# Shaping a minibinder to the surface of RelE

A phenylalanine on the last helix of the bacterial toxin RelE offered a broad ring for a binder to pack against. Around it lay a hydrophobic patch, bordered by glutamates and an exposed strand.

Target sequence: MQTIVELPEYIQRASRLLSEPEKKGIINYLASHPQSGAIMQGTGGIRKFRWASGNKGKSGGVRVIYYYYNKLIPLFLLTVFGKNEKDNLSKSERNELAKFANLLSKNYGEPDV

Starting 65-residue minibinder: DEEAYRAQRVKDEKQRQLIEELADELEEMLESGSKSTIIGELREFFRARANTELPKGFRIRVVPV

In silico complex, binder last:
Amino acid sequence: MQTIVELPEYIQRASRLLSEPEKKGIINYLASHPQSGAIMQGTGGIRKFRWASGNKGKSGGVRVIYYYYNKLIPLFLLTVFGKNEKDNLSKSERNELAKFANLLSKNYGEPDV
Amino acid sequence: DEEAYRAQRVKDEKQRQLIEELADELEEMLESGSKSTIIGELREFFRARANTELPKGFRIRVVPV
């Protein structure tokens, strides 16, 4: 079992960018492949992963930003960007999330890599 | 098994303390001037979890794998 928590930020953006089947597809894919996204440098576990929108096609879909540490903690769907939006977190957000991730690493066992 | 039950209670209390610690750290970031929606929402999530409440506006899914 994989627990996935959608943040309100993710829910709001996904409602504008994705159909219900696409949202379900993302959930099911990340539940089975939580380490498929590339780790964003300096964040300790924030991952970015591209999902094809509408057609399971090529680049031009959405970029999903999520946090995964291991199976003991929920996978957090943090936000999502369309192809015409910025696709990265600010430096300050990355630094803040790195502090959060560091606390988790000390208290929730080893990360899944 | 009484030993297993006691071990689970100790694990549950440690997890609760960790959840409170996570919420406190996120709050400190906000009090220090963070304008991140993500940090604010994570703080809401962990504070609700520390109080054994469901966080408002979040969606929680348990997916078989």

Every structure and binding outcome here was computed, and none was measured.

Initially, the binder's second helix covered target Phe100 and Leu103, its third helix met target Leu7 and Phe76, and its strand paired with RelE's first strand. Each set of changes was made to the best sequence so far, called the working design.

## The acidic borders

By the model's reckoning, the I19L, I39E, R59E variant was a far weaker binder than the starting design. Binder Glu39 faced the like charge of target Glu96 and lost isoleucine's contact with target Leu97. Binder Glu59 kept its backbone hydrogen bond to target Glu6 but forfeited the salt bridge, while position 19 hardly participated. Charge repulsion was a plausible cause.

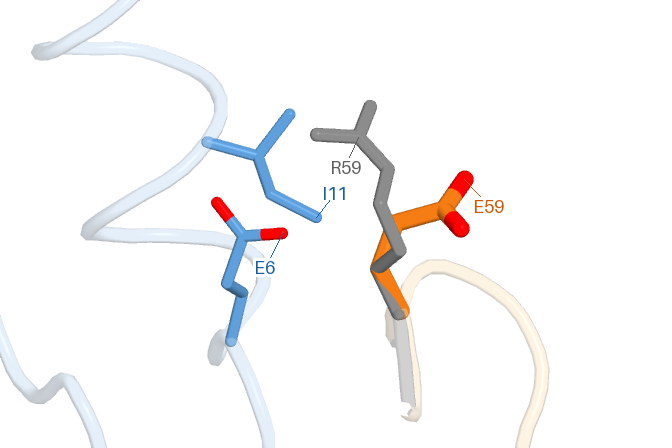
R59E beside target Glu6 and Ile11, with the old side chain gray, the new one orange and target residues blue. Each close-up shows one of several predicted models, with close polar atoms joined by dashes; the text goes by what most predictions agree on, which may be fewer bonds.

According to the prediction, S34K with P64V made the binder worse at holding the target. In the binder's loop, Lys34 rested against target Glu96 without serine's hydrogen bond, and Ser36 switched its bond from target Glu93 to Glu96. In the tail, Val64 only grazed target Met1, where proline had packed.

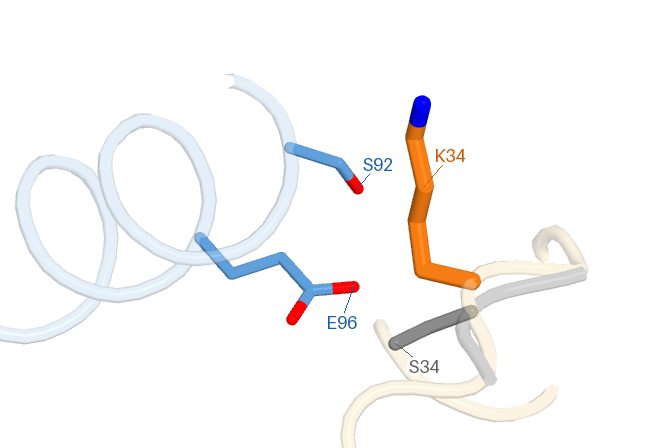
S34K with target Ser92 and Glu96.

Relative to the working design, the combination of L42A, F46H and R61Y was predicted to bind far worse. On the third helix, Ala42 and His46 both lost target Phe76, suggesting that small or polar side chains left the hydrophobic patch poorly covered. Binder Tyr61 preserved backbone pairing with target Ile4 but gave up a salt bridge to target Glu6.

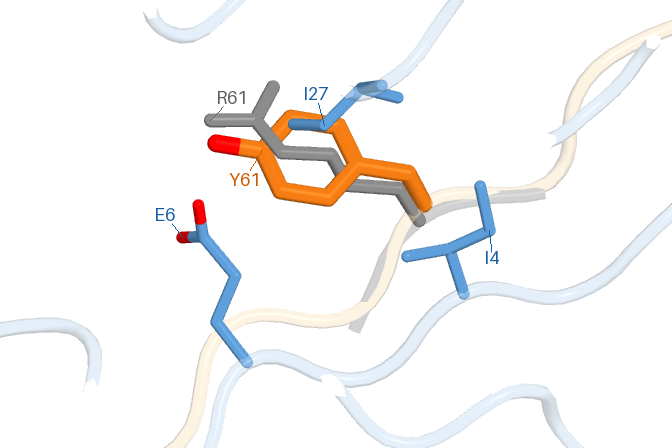
R61Y among target Ile4, Glu6 and Ile27.

The model rated the S34H, E41D, G57A variant a weaker binder. Binder His34 still hydrogen-bonded to target Glu96, and Ala57 settled against target Pro8. The shorter Asp41 escaped the nearby charge of target Glu9 but lost the hydrogen bond to its backbone. That loss, or binder Ser36 again leaving target Glu93, may have mattered.

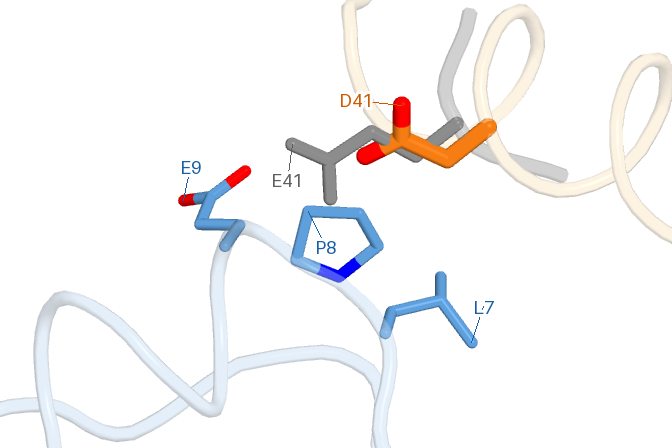
E41D near target Leu7, Pro8 and Glu9.

## The hydrophobic centre

According to the prediction, L18N, L22I and L42Y together made the binder better at holding the target. Binder Leu42 had touched target Leu7 and Phe76, whereas Tyr42 spanned target Phe76, Leu78, Leu97 and Phe100. On the second helix, Asn18 retained target Asn107, and Ile22 traded target Leu103 and Leu104 for Tyr108. The larger ring at 42 plausibly filled the patch better, although its effect was not isolated. All three changes entered the working design.

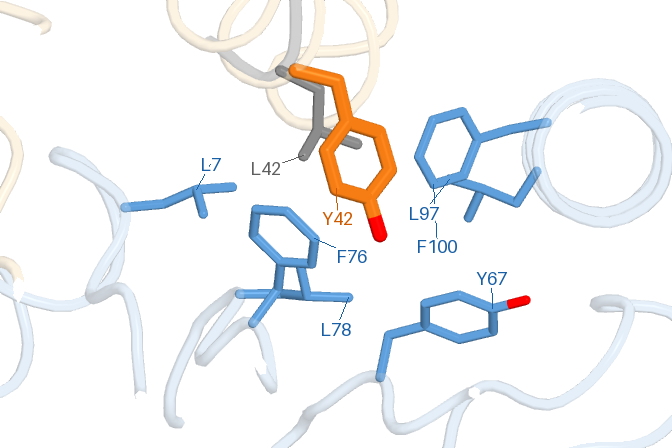
L42Y among target Phe76, Leu78, Leu97 and Phe100.

Against this new working design, the I39Y, F58Y, P64W variant was expected to bind far worse. Binder Ile39 had touched target Glu96 and Leu97, Phe58 had covered target Val5, Leu7 and Pro8, and Pro64 had met target Met1. Each replacement added bulk, but the model could not place the binder reliably, leaving the cause unknown.

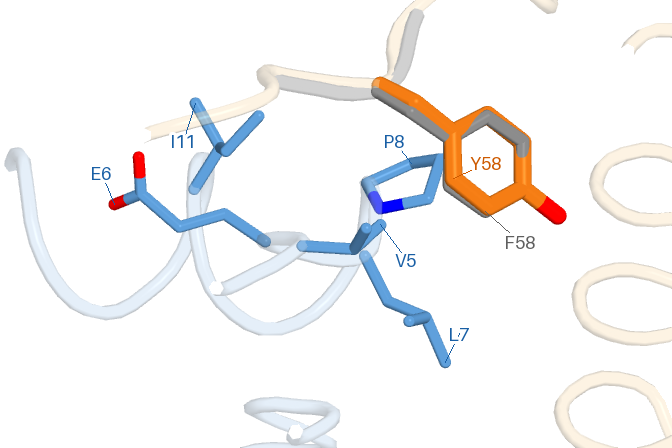
F58Y with target Val5, Leu7 and Pro8.

By the model's reckoning, E25M, I38L and F46M produced a far weaker binder. Binder Met25 stayed on target Leu103, but Leu38 moved from target Leu78 and Leu97 to Leu89 and Glu93. Binder Met46 merely brushed target Phe76, whereas phenylalanine had engaged both it and Phe100. The third helix's packing had apparently loosened.

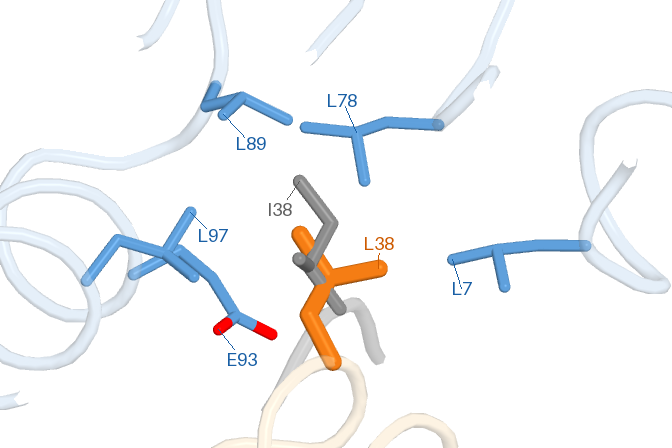
I38L amid target Leu78, Leu89, Glu93 and Leu97.

In the prediction, I22F, S36A and I39R left the binder far worse at holding the target. No trustworthy arrangement of the complex emerged. Alanine could not supply binder Ser36's side-chain hydrogen bond to target Glu93, but any crowding by the larger Phe22 or Arg39 remained conjecture.

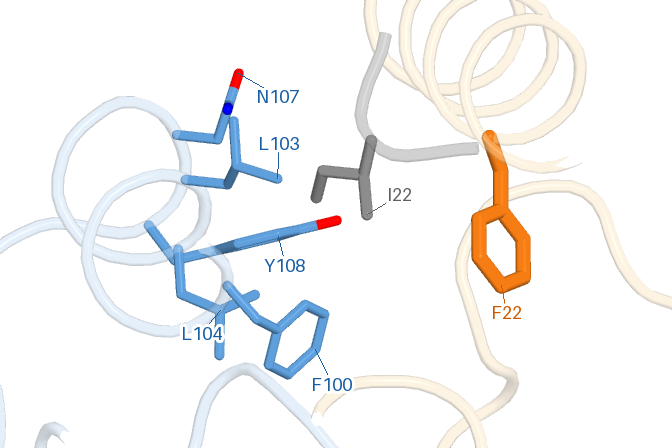
I22F, laid onto the earlier design's pose, near target Phe100, Leu104 and Tyr108.

Relative to the working design, the I39K, Y42L, F58I variant was computed to bind far worse. Binder Lys39 formed a salt bridge with target Glu96 but left target Leu97. Binder Leu42 lost target Leu78 and Leu97, and Ile58 lost target Val5. The new charge pair seemingly could not repay so much hydrophobic packing.

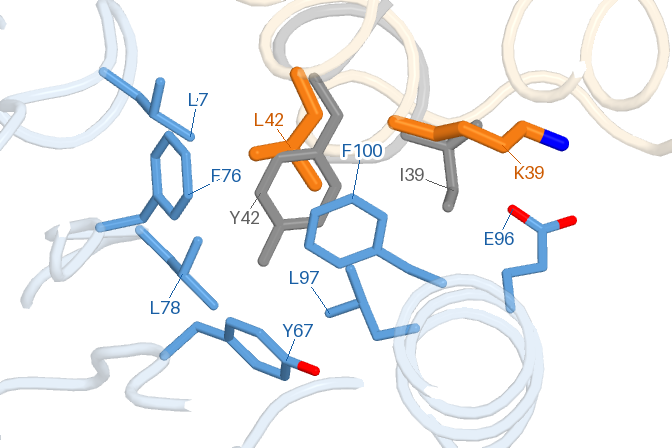
Y42L and I39K with target Phe76, Leu78, Glu96, Leu97 and Phe100.

## The paired strand and the helical face

The model judged the I60T, R61H variant about as good a binder as the working design. Binder Thr60 still touched target Val5. Binder His61 kept its backbone bond to target Ile4 and replaced arginine's salt bridge to target Glu6 with a hydrogen bond and packing. The strand's contacts largely survived, but the pair was not adopted.

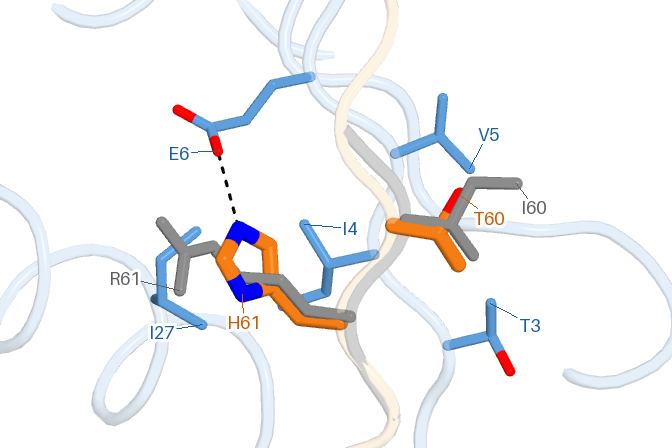
R61H and I60T beside target Ile4, Val5, Glu6 and Ile27.

According to the prediction, E25T with F46R made the binder far worse at holding the target. Binder Glu25 had leaned on target Leu103, and Phe46 on target Phe76 and Phe100. Burying arginine's charge there was probably costly, though the modelled complex was too uncertain to show it.

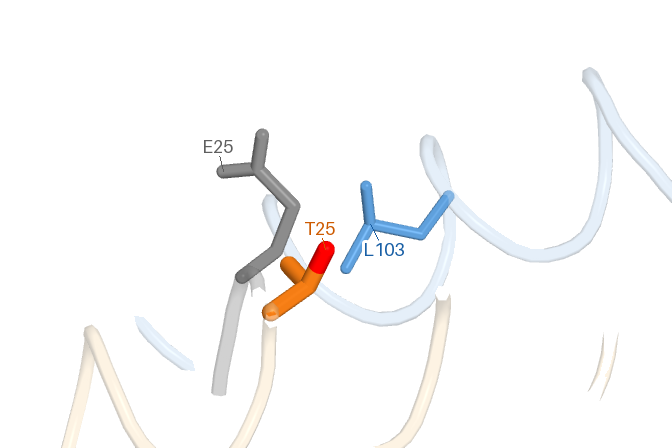
E25T, laid onto the earlier design's pose, beside target Leu103.

Compared with the working design, the I22L, S36H, Y42L variant was predicted to bind worse. Binder Leu22 regained target Leu103 and Leu104 at the expense of Tyr108, while Leu42 again fell short of target Leu78 and Leu97. Binder His36 hydrogen-bonded to target Ser92 instead of Glu93. The result fitted a preference for Ile22 and Tyr42, although the loop change could also have contributed.

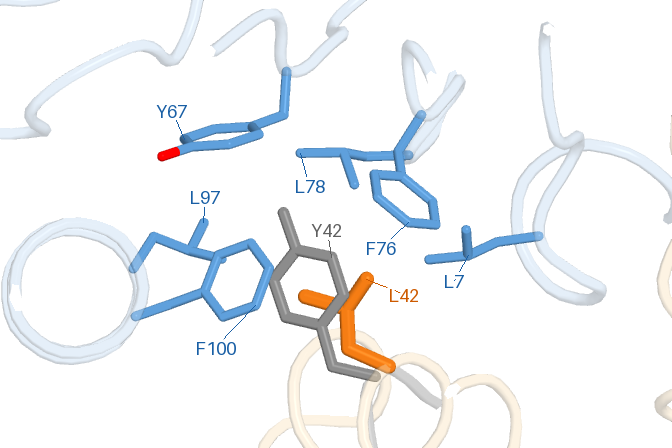
Y42L among target Leu7, Phe76, Leu78, Leu97 and Phe100.

By the model's reckoning, the I22N, F58I variant was a far weaker binder. Its position on RelE was uncertain, so the explanation was tentative: binder Asn22 put a polar amide where isoleucine had met target Phe100 and Tyr108, and Ile58 removed a ring from beside target Val5.

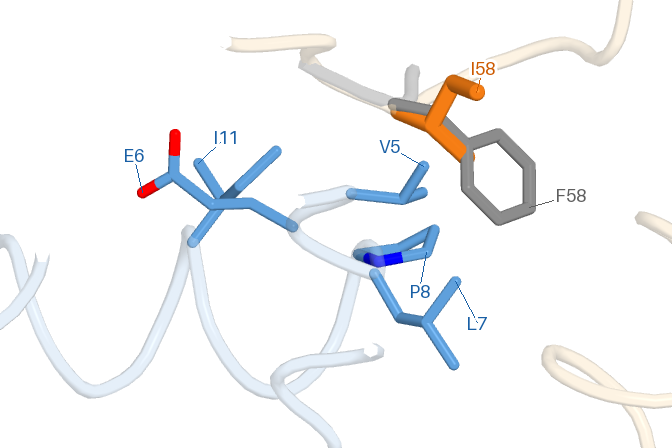
F58I near target Val5, Leu7 and Pro8.

## Around the target's amino terminus

In the prediction, N18G, V62A and V63T made the binder worse at holding the target. Binder Gly18 and Ala62 scarcely reached their former partners, target Asn107 and Met1. Binder Thr63 added a hydrogen bond to the backbone of target Gln2 but left target Ala31, and binder Val65 lost its packing too. Nonpolar contact appeared more valuable here than the extra bond.

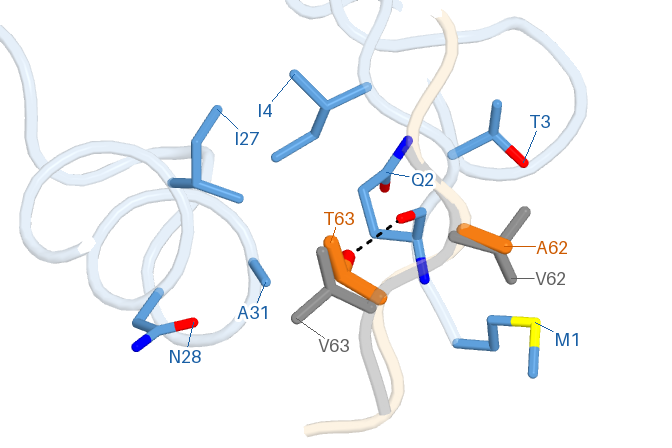
V63T and V62A with target Met1, Gln2 and Ala31.

Relative to the working design, the E25Q, S36L, F58Y variant was expected to bind far worse. Binder Gln25 remained on target Leu103, but Leu36 lacked serine's hydrogen bond to target Glu93. Binder Tyr58 lost target Val5, perhaps because its hydroxyl suited that nonpolar surface poorly, and Ile39 slipped off target Leu97.

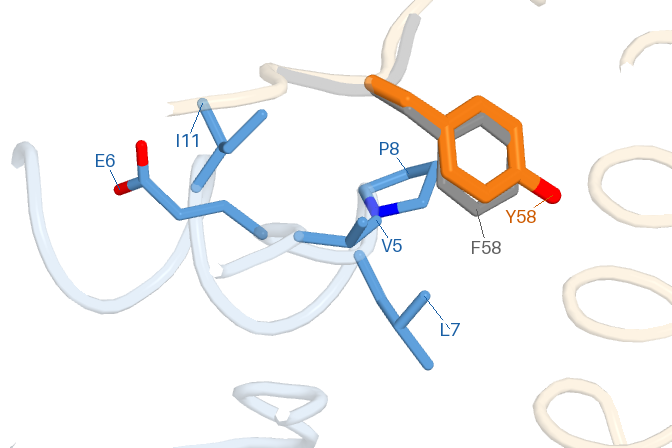
F58Y beside target Val5, Leu7 and Pro8.

The model rated the Q8L, R61H variant a stronger binder, and both changes were kept. On the binder's first helix, Leu8 lightly touched target Thr3 and Pro74, where glutamine had made no lasting contact. Binder His61 again hydrogen-bonded to target Glu6, and Arg59 gained target Ile11. Since R61H had been neutral alongside I60T, either Leu8 helped or Thr60 had masked a benefit. The contacts did not settle which.

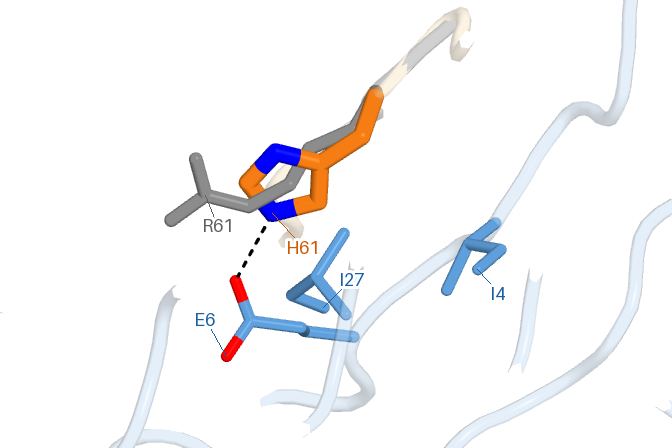
R61H with target Ile4, Glu6 and Ile27.

## The complete interface

The best design carried Q8L, L18N, L22I, L42Y and R61H. It was predicted to bind far better than the start, with a confidently modelled interface.

Final sequence: DEEAYRALRVKDEKQRQNIEEIADELEEMLESGSKSTIIGEYREFFRARANTELPKGFRIHVVPV

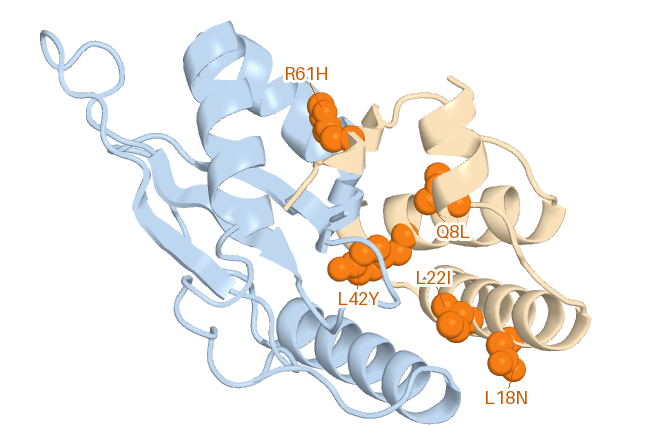
The final complex, with RelE pale blue, the binder pale orange and side chains that differ from the start as orange spheres.

Because changes came in groups, preferences at single positions remained inferences. The predictions favored an aromatic centre, with binder Tyr42 and Phe46 against target Phe76 and Phe100, and binder Phe58 over target Val5, Leu7 and Pro8. Isoleucines at binder positions 22, 38 and 39 completed the packing.

At the borders, they favored small hydrogen-bond donors, binder Ser34 and Ser36, facing target Glu96 and Glu93, and binder Glu41 reaching the backbone of target Glu9. The binder's paired strand did best with Arg59 and His61 beside target Glu6, followed by a nonpolar tail over target Met1 and Ala31. The predictions disfavored designs that added acids near RelE's glutamates, put small or charged residues in the centre, replaced binder Phe46 or Phe58, or gave up hydrophobic packing for one new polar interaction.